The target is a resolvase/invertase-type recombinase catalytic domain-containing protein from Streptosporangiaceae.

Target sequence: MAWLRNDEQDIGQTIAEARRAHQEGHTIFVSRLRVKAESMRAWAVPDAAELIEGIEREGWQLSHMSENLIGDALPLMTCVFRRH

Starting minibinder sequence: HELTAEEAGAIAIRILERVVDESAAARRRAFDELERRGFAVRRSPDGSAALFVVASPREPHRNFVYMNARRGTIYYIDKNGVVPADEFLRRVA

Here is the predicted structure of the unmutated complex.
Amino acid sequence: MAWLRNDEQDIGQTIAEARRAHQEGHTIFVSRLRVKAESMRAWAVPDAAELIEGIEREGWQLSHMSENLIGDALPLMTCVFRRH
Amino acid sequence: HELTAEEAGAIAIRILERVVDESAAARRRAFDELERRGFAVRRSPDGSAALFVVASPREPHRNFVYMNARRGTIYYIDKNGVVPADEFLRRVA
Repeated sequence: MAWLRNDEQDIGQTIAEARRAHQEGHTIFVSRLRVKAESMRAWAVPDAAELIEGIEREGWQLSHMSENLIGDALPLMTCVFRRH
Repeated sequence: HELTAEEAGAIAIRILERVVDESAAARRRAFDELERRGFAVRRSPDGSAALFVVASPREPHRNFVYMNARRGTIYYIDKNGVVPADEFLRRVA
């Protein structure tokens, strides 16, 4: 039985999902990141560069990236990829 | 005067173009320079990828510059999508 960690952003798991989606012939892959908002000017998207690079390595190309707010304090970064 | 997001993006892209196919040490120096200039820089652990936030004080929407050294690519990213750096620079020239 495999144990899954809950509610965390796991870069390795996301990259594996991107690999599987590519192998299954999907034409679009979407990944969402929780964003730590330190301030409106200085918030960071930790690990975003590593995540995007890892997904692109699996045969994807970043097509769109946008910020969304969910509730008052929980912004998400949505990344949309197309096959490379 | 304050830089627009496009002006800031062009500055970042021109610096990154000099180092995207160079050594990790050269890229690290460029990322440090961009941080000294006030860019918010997030880089992968080995420096092969980096994301830069570019914002206009007049606009609440943030844009980005993204570099992937393994592919040798640099993108400008705004609300309309992802634009290759060479296309972006031609647009703002």

All structures and binding outcomes described here are computed predictions rather than measurements.

The first step makes two swaps in the binder, N68->Y and R70->L, and is predicted to impair binding severely. In the starting design, N68 hydrogen bonds to target E56 and R70 forms a salt bridge with target E53. The variant cannot be placed reliably, plausibly because these acidic helix residues lose their polar partners. The starting design remains the template, the best design so far on which each step is built.

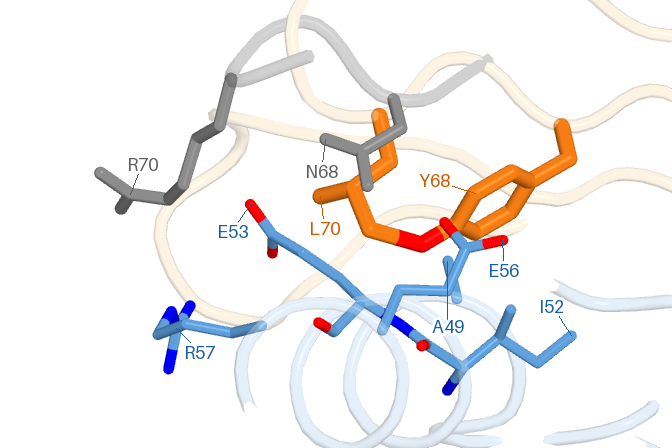
N68->Y and R70->L laid onto the earlier pose near target E53, E56 and R57, with old side chains gray, new ones orange and target residues blue. Throughout, dashed lines are the polar contacts of just the one model drawn; the text goes by what most predictions agree on, which may be fewer bonds.

The second step combines P45->K, V53->Q and K79->Q, and predicted affinity is higher. Binder P45 rests against target E50, whereas K45 makes a backbone hydrogen bond to it, perhaps using the amide hydrogen that proline lacks. Q53 reaches target W43 and the backbone of target R41, where valine had no steady contact, and position 79 still only grazes target H64. No swap can be credited separately, and all three enter the template.

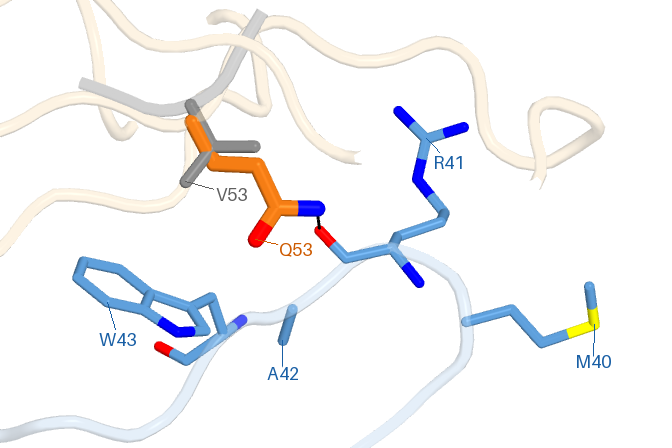
V53->Q beside target M40, R41, A42 and W43.

Next, R42->S with Y75->R is computed to be favorable. The long binder R42 pairs with target E38 and lies along target W43, V45 and P46; serine instead hydrogen bonds to the target backbone at V45, A48 and A49. Binder Y75 scarcely meets target Q61, while R75 forms a salt bridge with target E56 and bonds to the backbone of target L62. Either set of new polar contacts could explain the gain, and both swaps are carried forward.

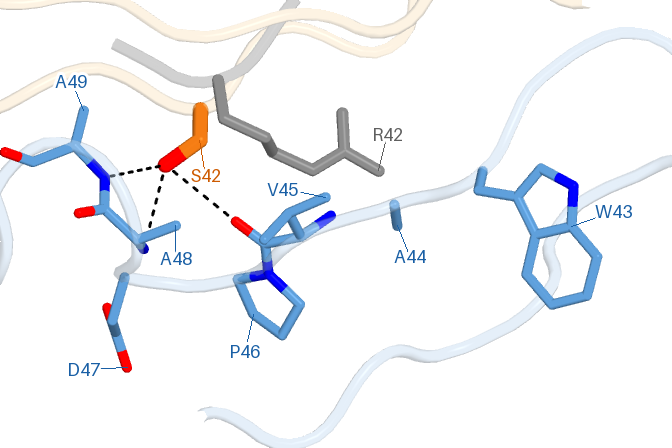
R42->S along the target segment from W43 to A49.

With G38->V and R70->S, predicted affinity is much lower. Binder position 38 has no lasting contact with the target in either form. Serine at 70 gives up the salt bridge to target E53, which may matter more than relief from the like charge of target R57. Valine could also strain a loop that previously had a flexible glycine, so the cause is unresolved. Neither swap is kept.

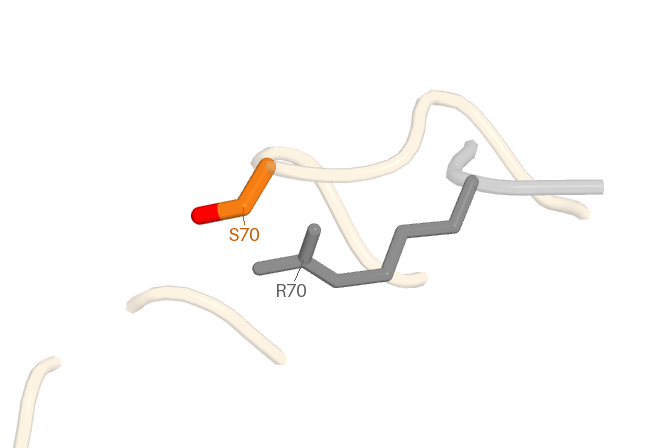
R70->S with the old binder laid onto the new pose and no target residue near enough to draw.

The fifth step, Q53->V alone, restores the starting residue and is predicted to improve binding. Glutamine hydrogen bonds to the backbone of target W43, whereas valine makes a nonpolar contact with that residue. A β-branched side chain probably suits both the binder strand and the neighboring tryptophan. The result suggests that the gain in the second step came from its other swaps. V53 joins the template.

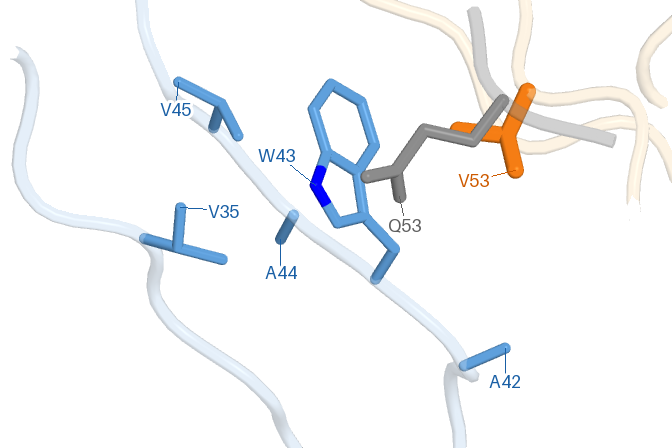
Q53->V near target V35, A42, W43 and V45.

Introducing S42->Y, S44->Y and Y66->H together is computed to be strongly unfavorable. In the template, S42 bonds to the backbone of target A48 and A49, S44 sits against target E50, and Y66 contacts target I52 while hydrogen bonding to target E56. No dependable binding mode emerges for the variant. Rings in place of small serines may crowd the interface, and histidine may lack the reach of tyrosine. The template is unchanged.

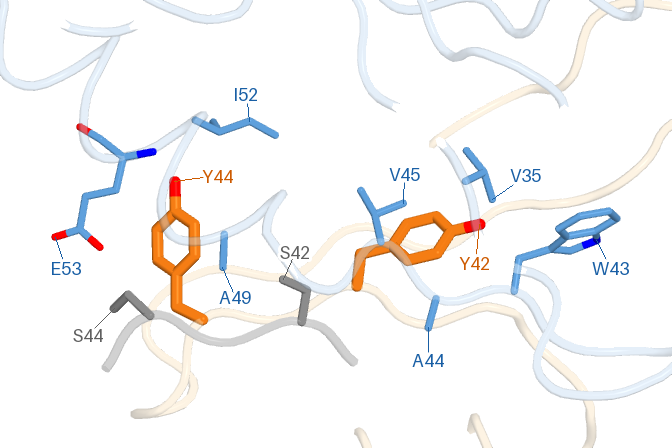
S42->Y and S44->Y with target W43, V45, A49 and E53.

The pair S44->E and R75->I is predicted to weaken binding greatly. The first swap puts a negative charge where serine adjoined target E50, and the second removes the salt bridge to target E56. Both make the binder less positive opposite an acidic helix, a plausible cause, although the modelled complex is too uncertain to show new contacts. The pair is dropped.

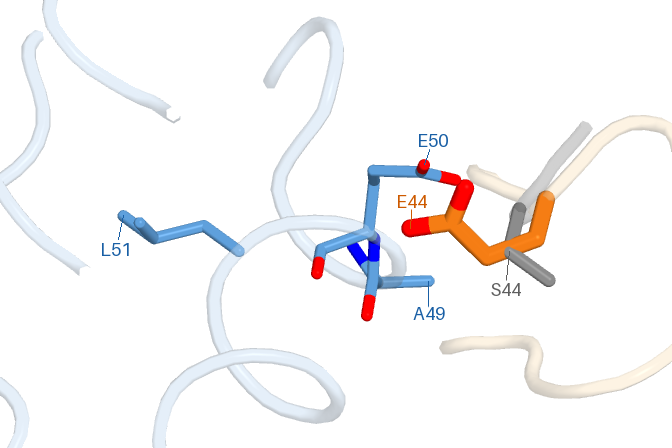
S44->E laid onto the earlier pose beside target A49, E50 and L51.

In the eighth step, the single swap Y66->T lowers predicted affinity. Threonine keeps neither the packing against target I52 and E56 nor the hydrogen bond to the latter. Nearby, binder N68 loses its bond to target E56, and binder R71 loses contacts with target W60 and H84. The tyrosine thus appears both to span the gap to the helix and to steady its neighbors, and it stays.

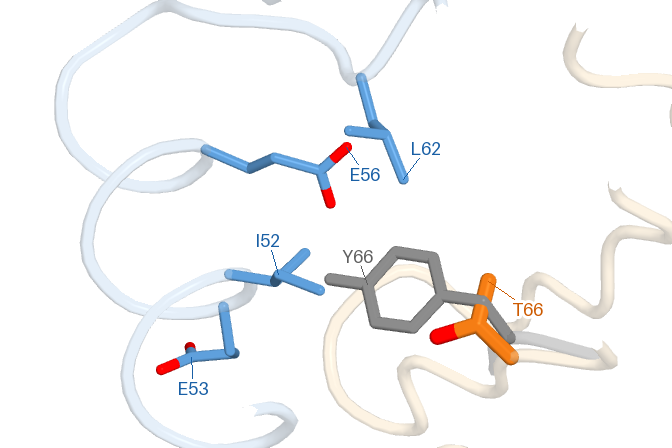
Y66->T facing target I52, E53, E56 and L62.

A40->L, in a binder loop, is computed to be unfavorable. Alanine only brushes target W43, and the larger leucine finds no stable contact at all. Elsewhere, binder V41 gains contact with target V45 while binder V82 leaves target L62. These shifts do not clearly explain the outcome. The template keeps A40.

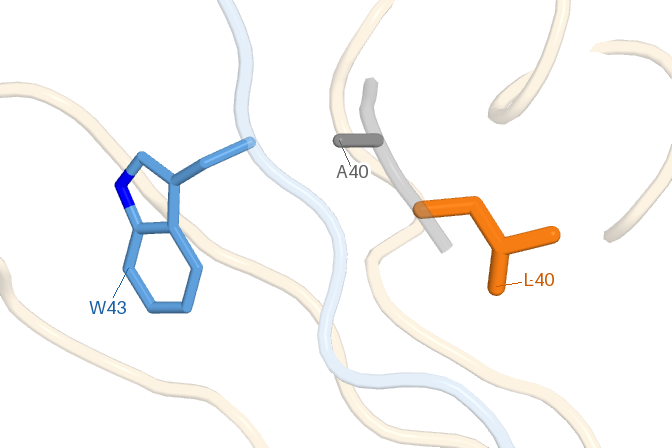
A40->L next to target W43.

The tenth step brings together S44->N, L51->V and F64->I, and predicted affinity falls sharply. Binder L51 and F64 both lie against target W43 and M65, with F64 also reaching target M77. V51 instead meets target A48 and A49, and I64 retains only target M65. N44 still touches target E50, but binder K45 loses its backbone bond there. Poorer coverage of the hydrophobic patch by smaller side chains is a likely explanation, though no swap is isolated. None is retained.

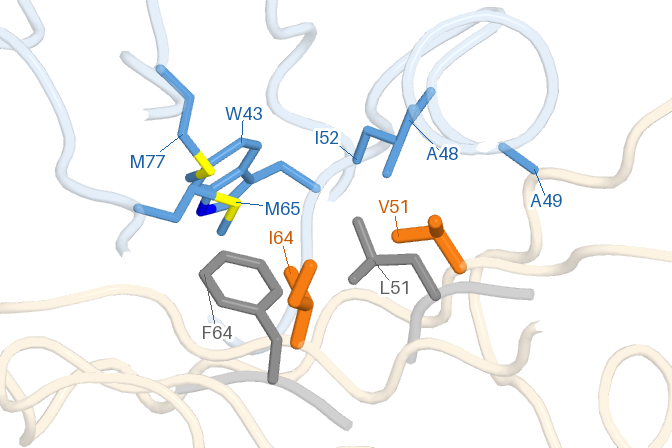
L51->V and F64->I among target W43, A48, A49, M65 and M77.

Combining V53->Q, R75->N and Q79->R leaves predicted affinity about the same. Asparagine forfeits the salt bridge to target E56, while Q53 both touches target W43 and bonds to its backbone, and R79 adds a backbone hydrogen bond with target H64. Gains and losses may cancel, or the salt bridge may contribute little. The template is not replaced.

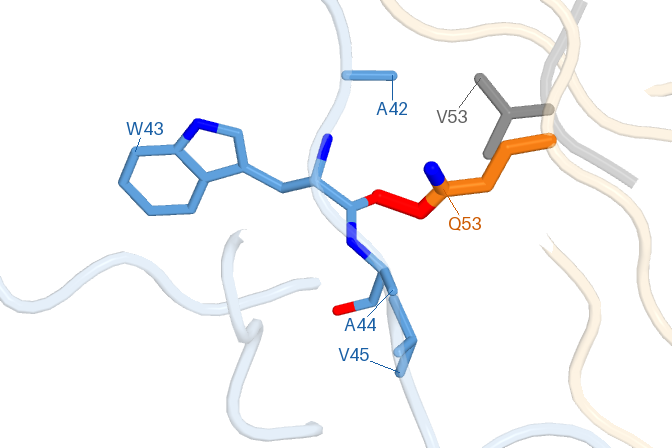
V53->Q alongside target A42, W43, A44 and V45.

A related set, V53->Q, F64->Y and R75->N, is computed to be roughly neutral. Y64 preserves the contacts of phenylalanine with target W43, M65 and M77 and adds a hydrogen bond to target E67. Q53 bonds to target W43, and N75 again has no steady partner. Either aromatic ring seems acceptable at binder position 64, at least in this combination, but the template stays as it is.

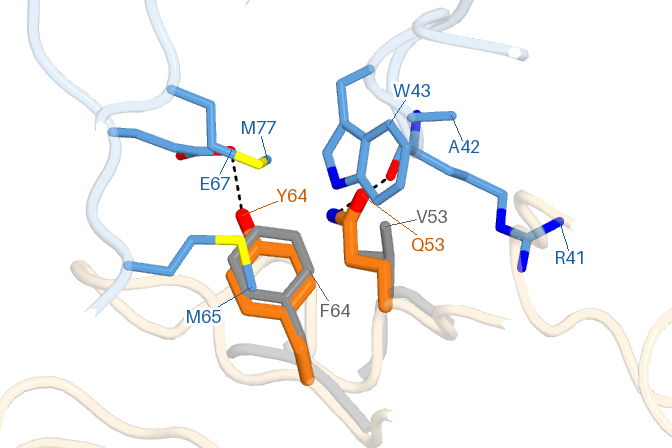
F64->Y and V53->Q with target W43, M65, E67 and M77.

On its own, S42->M is predicted to impair binding severely. The hydrogen bonds from serine to the backbone of target A48 and A49 give way to packing against target W43, A44 and V45. Backbone groups at the start of a helix often need a polar partner, which a short hydroxyl side chain can supply and methionine cannot. The new nonpolar contacts apparently do not compensate, and S42 is kept.

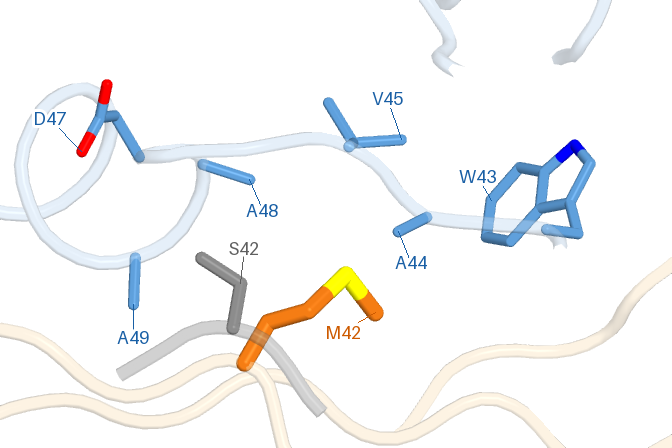
S42->M near target W43, A44, V45, A48 and A49.

The fourteenth step pairs S42->E with F64->Y, and predicted affinity is far lower. Glutamate trades the bonds of serine for one to the backbone of target D47, bringing its charge close to that acidic side chain. Y64 makes the same contacts as in the neutral twelfth step, so suspicion falls mainly on the length and charge of binder E42. Both swaps are set aside.

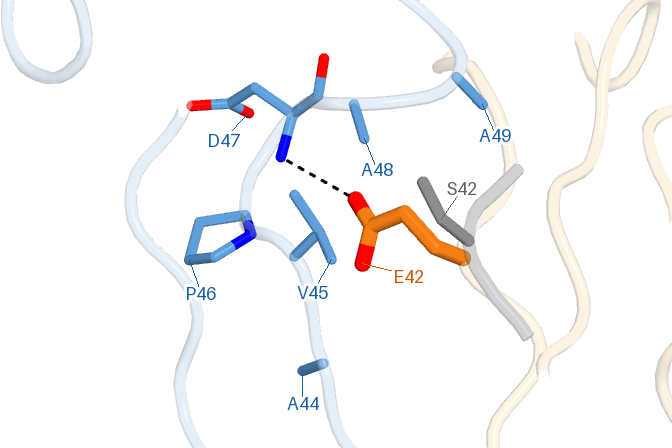
S42->E beside target V45, D47, A48 and A49.

V53->Q together with R71->L is computed to be unfavorable. Binder R71 hydrogen bonds to target H84 and to the backbone of target E56 and W60, whereas leucine makes only a glancing contact with target E56. Q53 remains against target W43. Losing the arginine's bonds is a reasonable cause, but glutamine already ranks below valine at position 53, so the share due to L71 is uncertain. The template carries on unaltered.

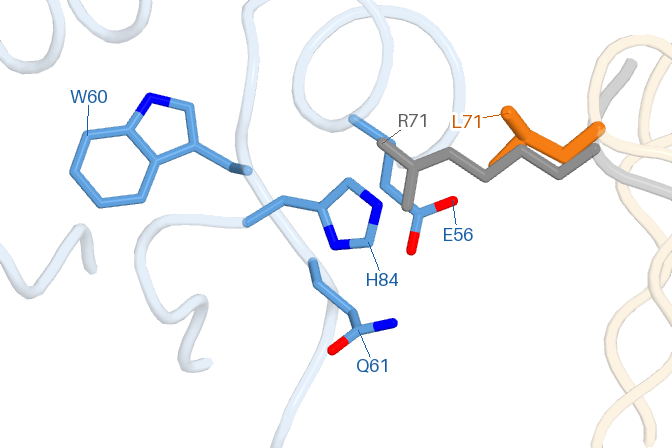
R71->L with target E56, W60, Q61 and H84.

When R71->L is accompanied by R43->A and I77->W, a large loss of binding is predicted. Besides removing the bonds of binder R71, this step shortens a residue that skims target A49 and puts a bulky ring where isoleucine fits against target M65. Crowding there could add to the damage, but without a trustworthy pose the effects cannot be traced. None of the three is adopted.

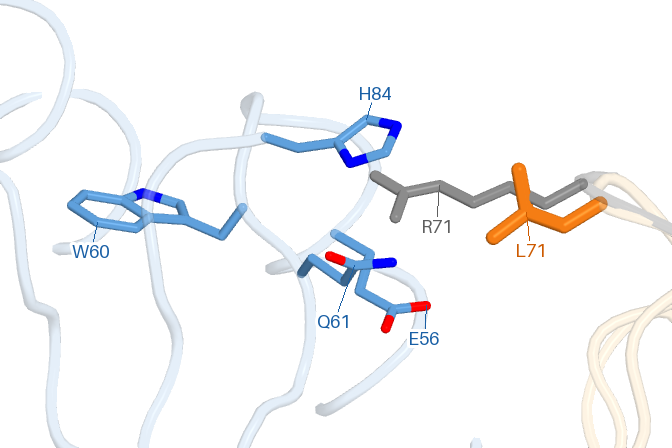
R71->L in the vicinity of target E56, W60 and H84.

The seventeenth step, R62->W, is predicted to impair binding. Arginine forms a salt bridge with target E67, bonds to the backbone of target A42 and leans on target W43. Tryptophan replaces all of this with nonpolar contacts to target V35 and M77. The rim of the hydrophobic patch therefore seems better served by a flexible, positive side chain, and R62 remains.

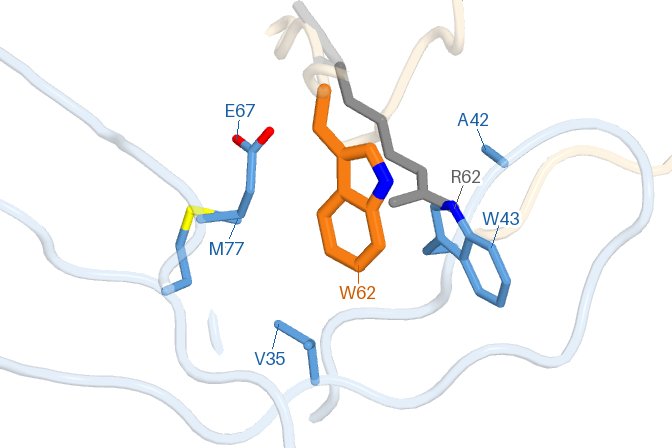
R62->W among target V35, A42, W43, E67 and M77.

For R71->E with D78->T, predicted affinity is lower. The charge reversal removes the arginine's hydrogen bonds and sets a carboxylate near target E56, which also loses its bonds from binder Y66 and N68. Position 78 is marginal to target M65 before and after. Repulsion that unsettles the polar contacts around target E56 is the likelier cause, although the swaps are not separated. Neither enters the template.

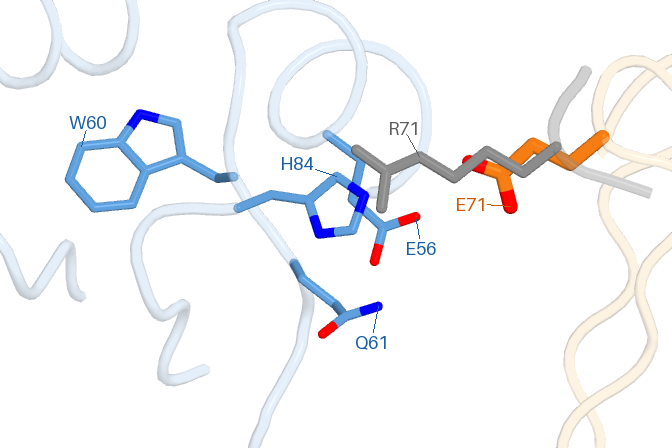
R71->E facing target E56, W60, Q61 and H84.

The swap A40->D is computed to be unfavorable. Aspartate lies against target W43 and A44, making more contact than alanine did, but binder F64 loses its contact with target W43. Since leucine also fares worse here, this loop position may simply prefer a small residue, whatever the polarity of the larger one. Alanine is retained.

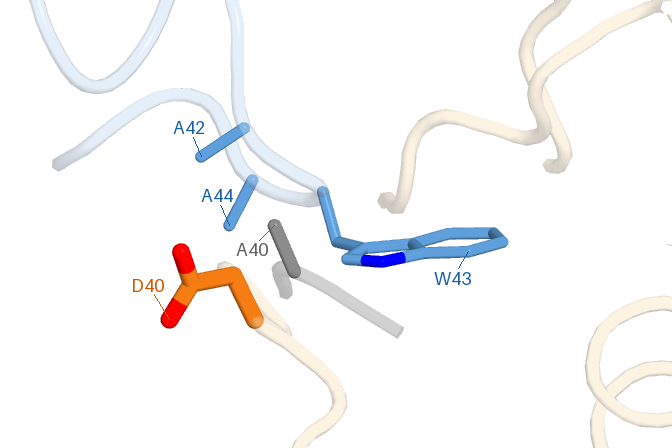
A40->D beside target A42, W43 and A44.

The best design overall is the template from the fifth step, which differs from the start by R42->S, P45->K, Y75->R and K79->Q. Its predicted affinity is much higher than that of the start, and its interface is modelled with confidence.

Final sequence: HELTAEEAGAIAIRILERVVDESAAARRRAFDELERRGFAVSRSKDGSAALFVVASPREPHRNFVYMNARRGTIRYIDQNGVVPADEFLRRVA

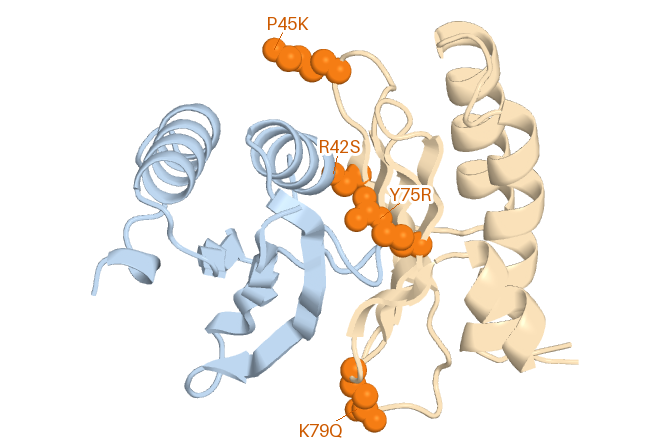
The whole final complex, with the target pale blue, the binder pale orange and side chains that differ from the start as orange spheres.

Taken together, the predictions favor a binder that meets the target's acidic helix with polar groups while covering the adjacent hydrophobic patch. Along the helix, the clearest preferences are a small serine at binder position 42, bonding to the backbone of target A48 and A49, and a tyrosine at 66, reaching target I52 and E56. Evidence from combined swaps also supports binder K45 at target E50, binder R70 at target E53, and binder N68 and R71 around target E56, with binder position 44 kept small. Binder R75 also pairs with target E56, but can be replaced in some combinations without a net predicted cost.

Over target W43, M65 and M77, the predictions favor an aromatic ring at binder position 64, flanked by aliphatic L51, V53 and I77, with binder R62 pairing with target E67 at the rim. They disfavor larger residues at binder positions 40 and 42, acidic side chains near target D47, E50 or E56, smaller replacements for binder L51 and F64 together, and hydrophobic residues in place of the arginines at 62, 70 and 71.